Editing a minibinder against a four helix bundle protein from Dokdonia

Target sequence: MAKAYNHISQPEIPVKDTLLYNKALDIYTLSRSITSHLTENKTVSTLYASDNESENTLEEIVISAVTLPSKIAIAQTTKNIGLRLDSTNSIIHHIDRIRANCKKLRKISKRNREHMRVLSSEILKFKKMYRQWNIAITQQN

Starting binder sequence: DRLYELARAAVLLFAAEQGLDVEEFDEVTSDPSNLPISINDDGDLEFEFDLNGNQYTVTIDKDFEISVETKELAQ

Folding the sequences together gives this model.
Amino acid sequence: MAKAYNHISQPEIPVKDTLLYNKALDIYTLSRSITSHLTENKTVSTLYASDNESENTLEEIVISAVTLPSKIAIAQTTKNIGLRLDSTNSIIHHIDRIRANCKKLRKISKRNREHMRVLSSEILKFKKMYRQWNIAITQQN
Amino acid sequence: DRLYELARAAVLLFAAEQGLDVEEFDEVTSDPSNLPISINDDGDLEFEFDLNGNQYTVTIDKDFEISVETKELAQ
Repeated sequence: MAKAYNHISQPEIPVKDTLLYNKALDIYTLSRSITSHLTENKTVSTLYASDNESENTLEEIVISAVTLPSKIAIAQTTKNIGLRLDSTNSIIHHIDRIRANCKKLRKISKRNREHMRVLSSEILKFKKMYRQWNIAITQQN
Repeated sequence: DRLYELARAAVLLFAAEQGLDVEEFDEVTSDPSNLPISINDDGDLEFEFDLNGNQYTVTIDKDFEISVETKELAQ
């Protein structure tokens, strides 16, 4: 239970046990699974060198997805207000980027559609959780 | 560079999972010259860095799965 007004200290919960962090991990795991499936298990080096628009977009989704839990970890542990704000802004940027890339992939191929619908649904749930989390973490300043 | 971004995010995720100081790992990886990224014989992304007397070897495989090996450095 949070203590009252002014200089409240609370027991810290490890980042790995917090709700938003774990939802971000779920999105990362889902993004990896979709990418491995749709690229037929191409290696990191092959995807990096690819000229294929779908493969580049999938890679971008995975990198955006892994950034979500990493920026949550920084925002929850740092005492630097500037770094916290940069981190929370980075999270929303990557949420929006994943959504845009899902929309792009749905247009490219029918094969992508159902996978991108699922990922988009999960990222929308994450965004709702993010908004509540962001209010709470910002008020602790 | 997308590979650098992936590498850095992987390190931060490892630090968070292990209960280590995430901000300290963020600082050491903020300089790309500290993360000489290579591709190994299996086609995996691989890099090493040192922090607080430990050497960390990170591998990211074809499934984007992150593995970290930690070796204590001699004093």

Every structure here is a prediction, and the binding outcomes are computed from those models rather than measured.

1. The first design makes four edits to the starting binder: p.Val22Tyr, p.Glu23His, p.Phe64Leu and p.Ile66Met. Val22 sits against target Ala73 and Ile74, Glu23 hydrogen-bonds to target Thr78, Phe64 rests on target Arg32, Leu47 and Val62, and Ile66 grazes target Tyr28 and Val66. The predicted effect is strongly negative. The binder can no longer be placed reliably, so there are no new contacts to read. Losing the ring at position 64 may matter, but no edit is isolated. The start remains the running best.

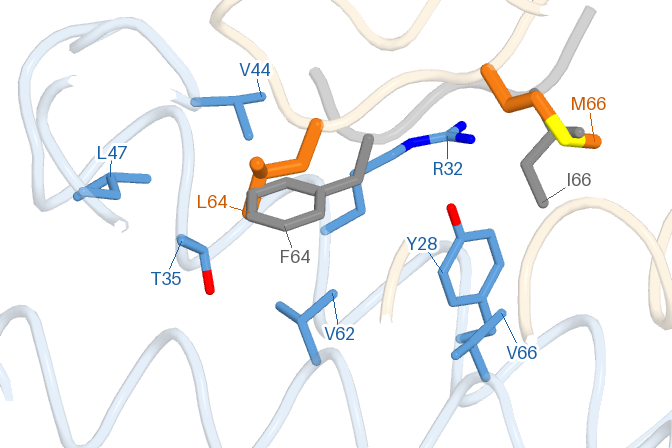
Binder edits p.Phe64Leu and p.Ile66Met near target Tyr28, Arg32, Leu47 and Val62, with old side chains gray, new ones orange and target residues blue. Dashes in these pictures mark polar contacts in a single prediction; the text follows the consensus of the predictions, so the two can differ.

2. In the binder's first helix, p.Arg2Tyr replaces an arginine that forms a salt bridge with target Glu59 and leans on target Ile63. This design is expected to be a weaker binder. The tyrosine touches target Tyr48, Glu59 and Ile63, but a neutral ring cannot supply the charge pair, which probably explains the loss. Binder Leu12 and Leu13 also shed contacts. The edit is dropped.

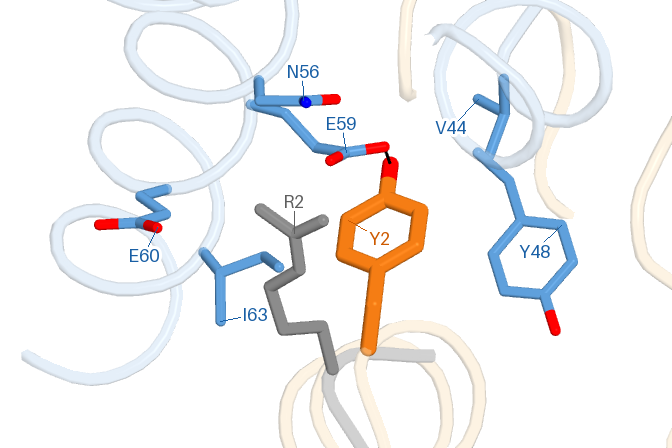
Binder p.Arg2Tyr with target Tyr48, Glu59 and Ile63.

3. Next, p.Leu13Trp, p.Lys62Gln, p.Asp63Glu and p.Phe64Glu go in together. Leu13 lies among target Tyr21, Leu25, Tyr28 and Pro69, while binder residues 62 to 64 meet a patch including target Arg32, Ser36, Thr43 and Leu47. Predicted affinity decreases sharply, and the set is discarded. No reliable binding arrangement emerges. Putting a charge in Phe64's largely hydrophobic site is a plausible cause, though the other edits may contribute.

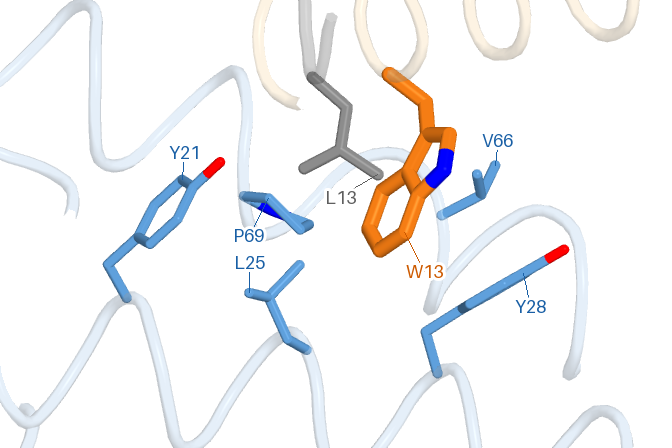
Binder p.Leu13Trp among target Tyr21, Leu25, Tyr28 and Pro69.

4. This design combines p.Ala9Val, p.Gly43Ala, p.Lys62Arg and p.Phe64Ser. Ala9 faces target Val66, Gly43 skims target residues 43 to 45, Lys62 touches target Thr43, and Phe64 sits by target Leu47 and Val62. The combination is predicted to be very damaging and is not kept. Again the modelled complex is too uncertain to read. Each design with this problem so far replaces Phe64, which suggests, without proving, that its large ring matters.

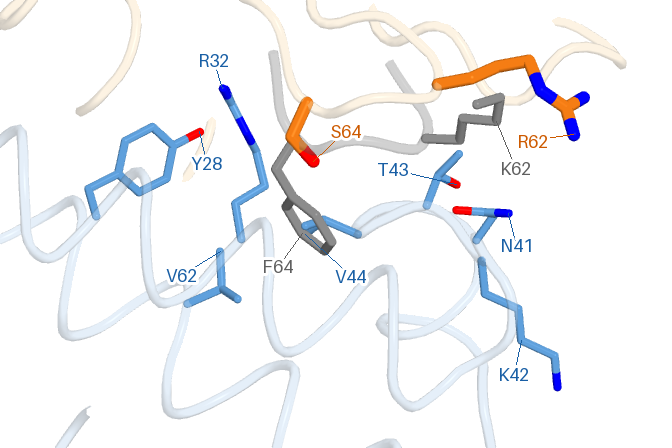
Binder p.Phe64Ser and p.Lys62Arg near target Tyr28, Arg32, Thr43 and Val62.

5. On the binder's third strand, p.Ile60Val trims a side chain that only brushes target Val44. The edit is expected to hurt, so isoleucine stays. Valine makes the same faint contact, but binder Leu12 loses target Ile74, and binder Leu13 loses target Tyr21 and Leu25. Altered packing within the binder might shift its first helix.

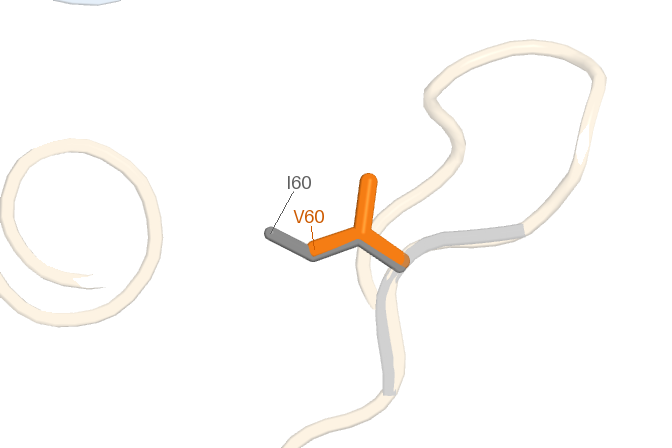
Binder p.Ile60Val, with no target residue close enough to draw.

6. The loop edit p.Asp63Glu lengthens a residue that hydrogen-bonds to target Ser36 and, through its backbone, to target Arg32. It is predicted to be tolerated, with no clear gain. The backbone bond survives and the Ser36 bond goes, so the latter seems dispensable. The running best is unchanged.

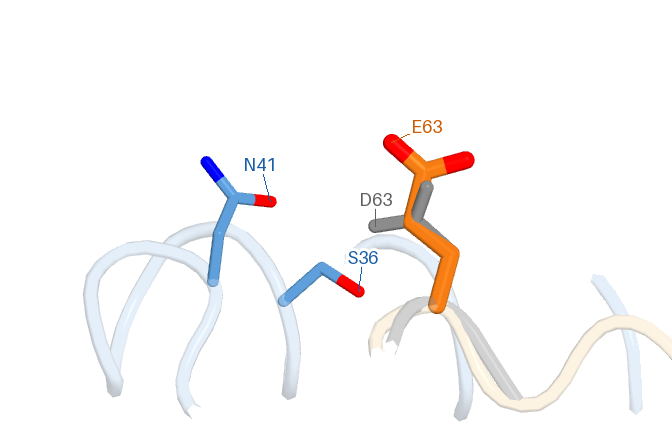
Binder p.Asp63Glu beside target Ser36 and Asn41.

7. With p.Tyr56Phe, a hydroxyl comes off a third-strand residue that has no consistent contact with the target. Predicted affinity decreases, and the edit is left behind. Phenylalanine makes no lasting contact either, although binder Leu12 and Leu13 lose touch with target Ile74 and Tyr21, respectively. Any effect is presumably indirect.

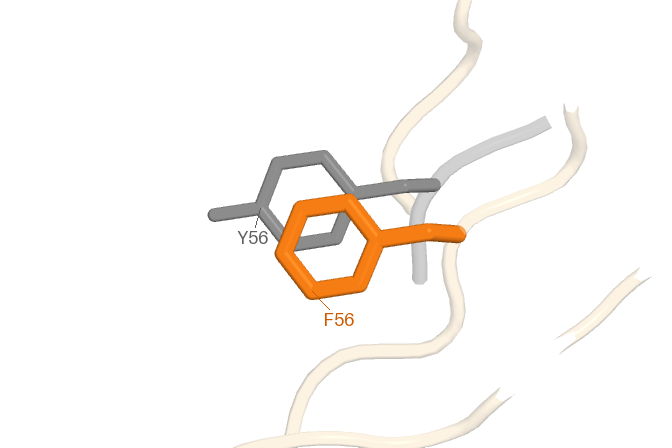
Binder p.Tyr56Phe, with no target residue within drawing range.

8. Back in the loop, p.Lys62Tyr replaces the lysine lying against target Thr43. The predicted effect is negative, so lysine is retained. Tyrosine still meets Thr43, while the first helix loses the same contacts as in design 7. A rigid ring may suit this loop less than a flexible, positive side chain.

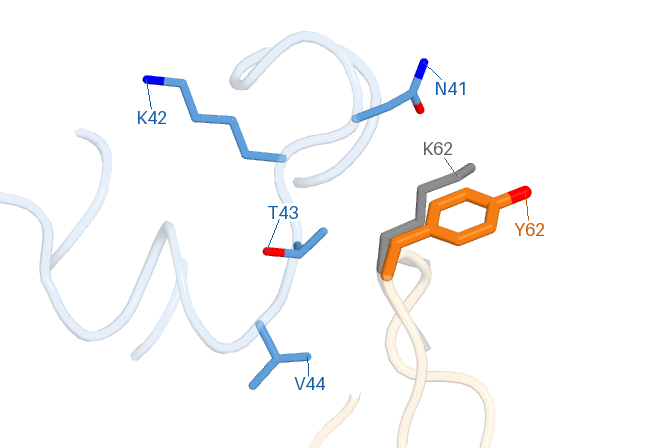
Binder p.Lys62Tyr alongside target Asn41, Lys42, Thr43 and Val44.

9. On the fourth strand, p.Glu65Asp shortens the acid that pairs with target Arg32. Predicted affinity holds about level. Aspartate keeps the salt bridge, suggesting that either length can present the charge. The start is still the running best.

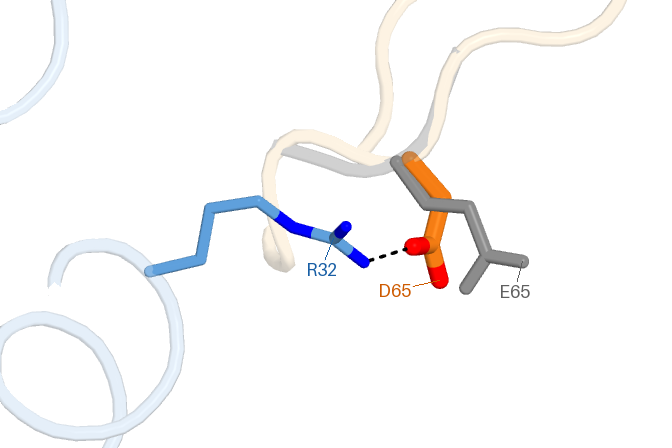
Binder p.Glu65Asp with target Arg32.

10. The edit p.Asp21Asn neutralizes a loop residue that makes no lasting target contact. It is expected neither to help nor to hurt, and is not adopted. Asparagine also stays off the target, which fits a position with little role in the interface.

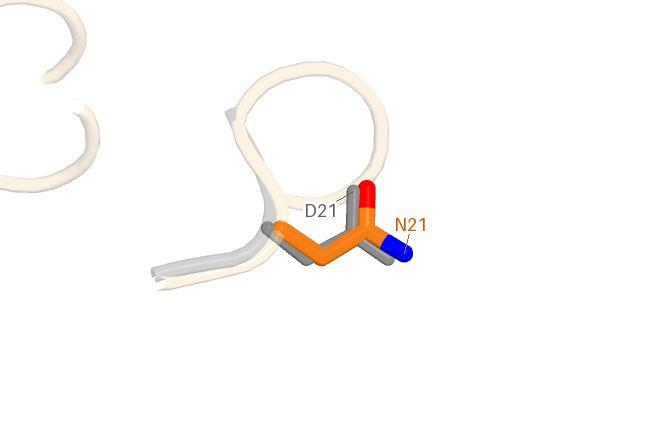
Binder p.Asp21Asn, with no target residue near enough to show.

11. In the first helix, p.Leu12Tyr replaces a leucine resting on target Ser70 and Ile74. A much weaker binder is expected, and the edit is rejected. Tyrosine touches the same residues, so the contacts alone do not explain the drop. The ring may be too bulky for the space between the binder and target helices.

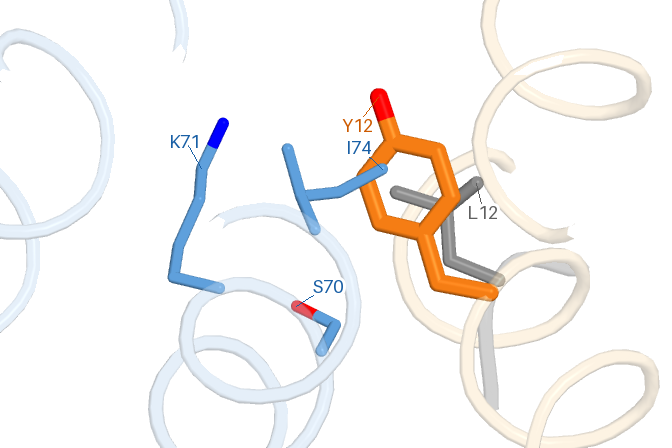
Binder p.Leu12Tyr opposite target Ser70, Lys71 and Ile74.

12. Here the edits are p.Arg2Lys, p.Val22Glu, p.Ile60Val and p.Lys62Arg. Arg2 pairs with target Glu59, Val22 contacts target Ala73 and Ile74, Ile60 grazes target Val44, and Lys62 meets target Thr43. Overall the predicted effect is neutral. Lys2 bridges to target Glu59 and Glu60, and Arg62 hydrogen-bonds to the backbone of target Asn41. However, position 22 gives up target Ile74, and Leu13 loses target Tyr21 and Leu25. The polar gains may offset these losses and the cost of p.Ile60Val seen earlier. None of the edits carries forward.

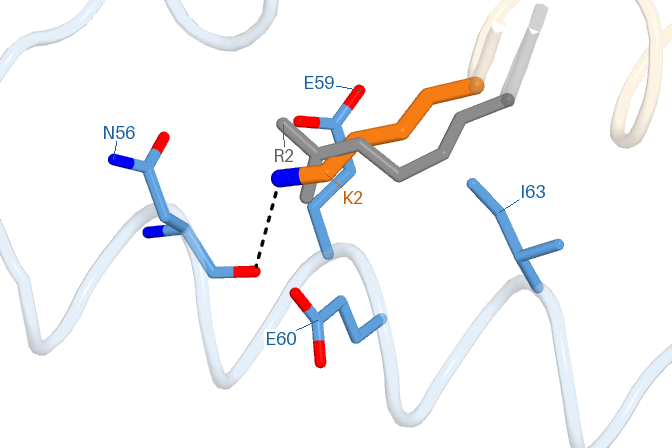
Binder p.Arg2Lys near target Asn56, Glu59, Glu60 and Ile63.

13. The single edit p.Leu13Phe puts a ring where leucine meets target Tyr21, Leu25, Tyr28 and Pro69. Predicted affinity increases, making this the running best. Phe13 contacts target Leu25, Tyr28, Val66 and Pro69, and its broader face probably fills this hydrophobic patch better. Other contacts along the helix shift too: binder Glu5 gains a salt bridge with target Arg97 and binder Arg2 a hydrogen bond to target Asn56, while binder Leu12 eases off target Ser70 and Ile74.

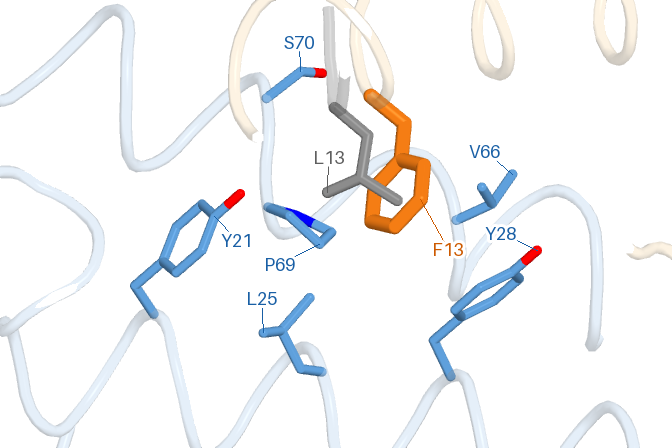
Binder p.Leu13Phe among target Tyr21, Leu25, Tyr28, Val66 and Pro69.

14. On that background come p.Leu12Val, p.Asp26Tyr, p.Asp63Glu and p.Phe64Trp. Leu12 now only grazes target Ser70, Asp26 skims target Ile74, and Asp63 bonds to target Arg32 and Ser36. Phe64 is surrounded by target Arg32, Thr35, Val44, Leu47, Glu59 and Val62. The set is predicted to be advantageous, and all four edits join the running best. Val12 settles against target Ser70 and Ile74, while Tyr26 lies on Ile74 and hydrogen-bonds to target Lys71. Trp64 keeps a backbone bond to target Tyr28 and reaches target Ile63, though it loses Thr35. Better filling of these surfaces is a likely reason, but no one edit can take the credit. Glu63 keeps only the Arg32 bond, as it does in design 6.

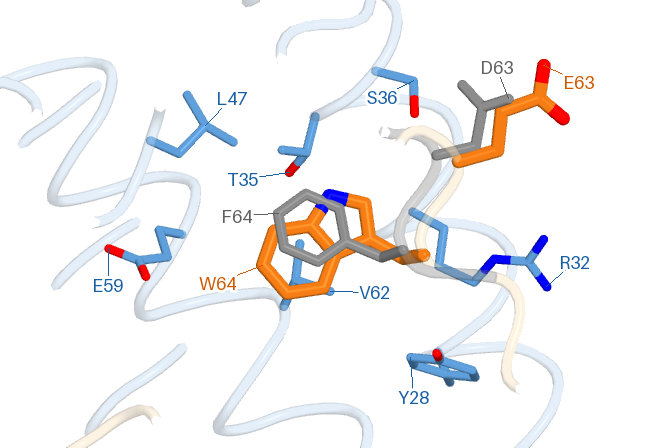
Binder p.Phe64Trp and p.Asp63Glu with target Tyr28, Arg32, Ser36, Leu47 and Val62.

15. This design adds p.Leu6Phe, p.Phe13Trp, p.Glu23Leu and p.Glu63Asp. In the running best, Leu6 touches target Ile63, Phe13 meets target Tyr21, Leu25 and Pro69, Glu23 bonds to target Thr78, and Glu63's backbone bonds to target Arg32. Expected binding is about the same, so the edits are not kept. Phe6 extends to target Tyr28 and Val66, Leu23 lies against target Ile74, Thr77 and Thr78, and Asp63 bonds to target Asn41. Meanwhile Trp13 makes only glancing contact and binder Glu65 loses its salt bridge. Gains and losses may cancel.

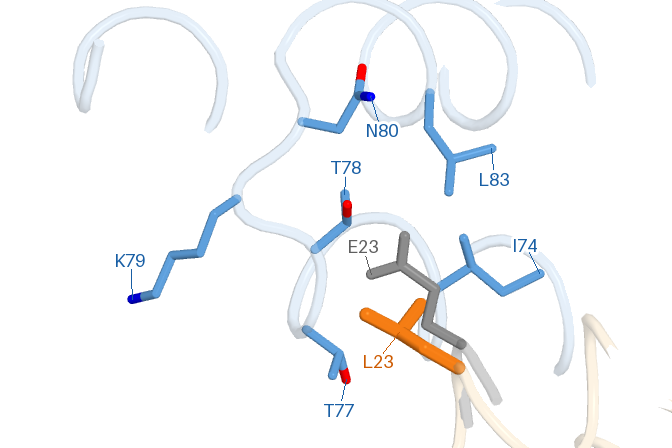
Binder p.Glu23Leu near target Ile74, Thr77, Thr78 and Leu83.

16. Now p.Ala16Met, p.Ile39Asn, p.Gly43Leu and p.Leu45Val are combined. Ala16 rests on target Tyr21. In the binder's strands, Ile39 touches target Ser45, Gly43 bonds to that serine through its backbone, and Leu45 contacts target Val44. These edits are expected to hurt badly and are discarded. Met16 additionally reaches target Val15, Lys16 and Ala73, and Val45 keeps Val44, but positions 39 and 43 both let go of Ser45. Hydrogen bonds from binder Ala9 and Glu17 also vanish. Disrupted strand contacts or crowding by methionine could be responsible.

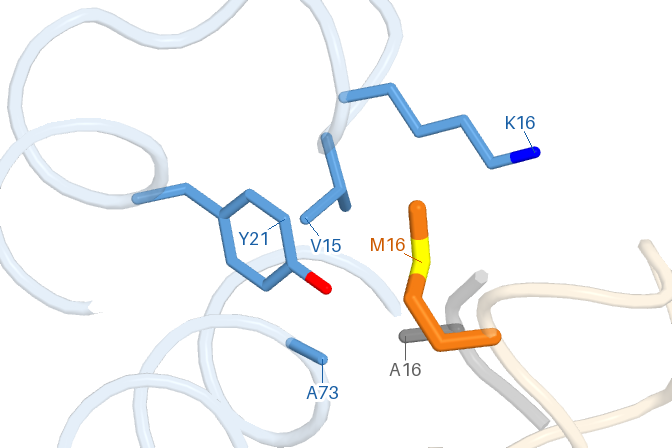
Binder p.Ala16Met with target Val15, Lys16, Tyr21 and Ala73.

17. On the third strand, p.Asn54Tyr replaces a residue with no persistent target contact. Predicted affinity is essentially unchanged. Tyrosine finds no target partner either, which probably explains why, and the running best stands.

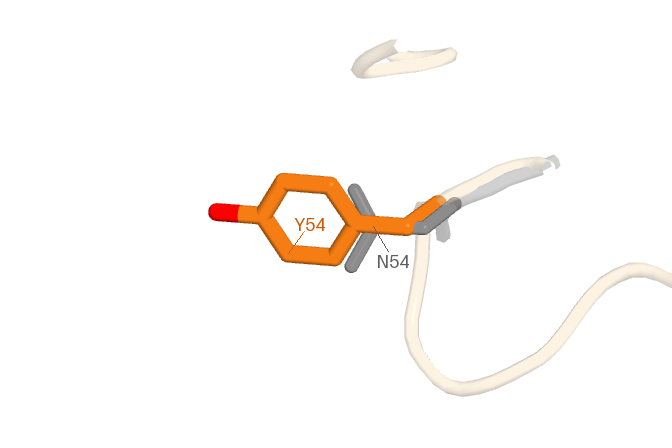
Binder p.Asn54Tyr, with no target residue close enough to appear.

The best overall is design 14, which carries p.Leu12Val, p.Leu13Phe, p.Asp26Tyr, p.Asp63Glu and p.Phe64Trp. Its interface is modelled with confidence, and it is expected to be a much stronger binder than the start.

Final binder sequence: DRLYELARAAVVFFAAEQGLDVEEFYEVTSDPSNLPISINDDGDLEFEFDLNGNQYTVTIDKEWEISVETKELAQ

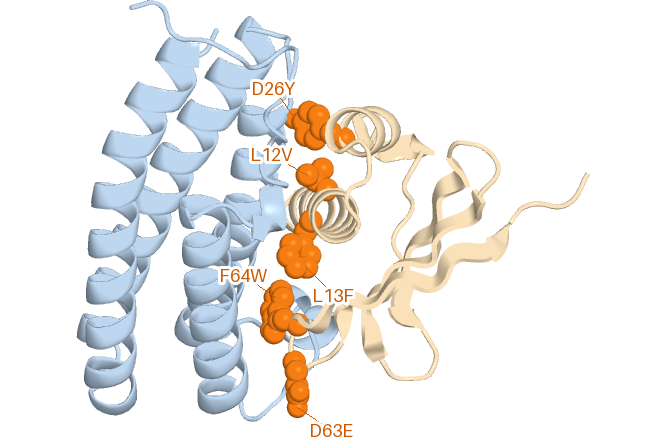
The whole final complex, with the target pale blue, the binder pale orange and side chains that differ from the start as orange spheres.

Against this target, the predictions favor aromatic side chains at binder positions 13 and 64. Phenylalanine at 13, by target Leu25 and Pro69, is the only gain traced to a single edit. Tryptophan at 64, by target Leu47 and Val62, is supported as part of a group, along with a compact valine at 12 and a tyrosine at 26 that both meet target Ile74.

Around these, the models favor a positive residue at binder position 2 for target Glu59, and accept either acid at 63 and 65 near target Arg32. They also favor keeping binder Ala16, Ile39, Gly43 and Leu45, though those are judged largely as a set. They argue against tyrosine at binder positions 2, 12 or 62 and, less directly, against smaller or charged residues at 64. Even conservative trims of binder Tyr56 or Ile60 are predicted to hurt on their own, so a residue with little target contact is not necessarily free to change.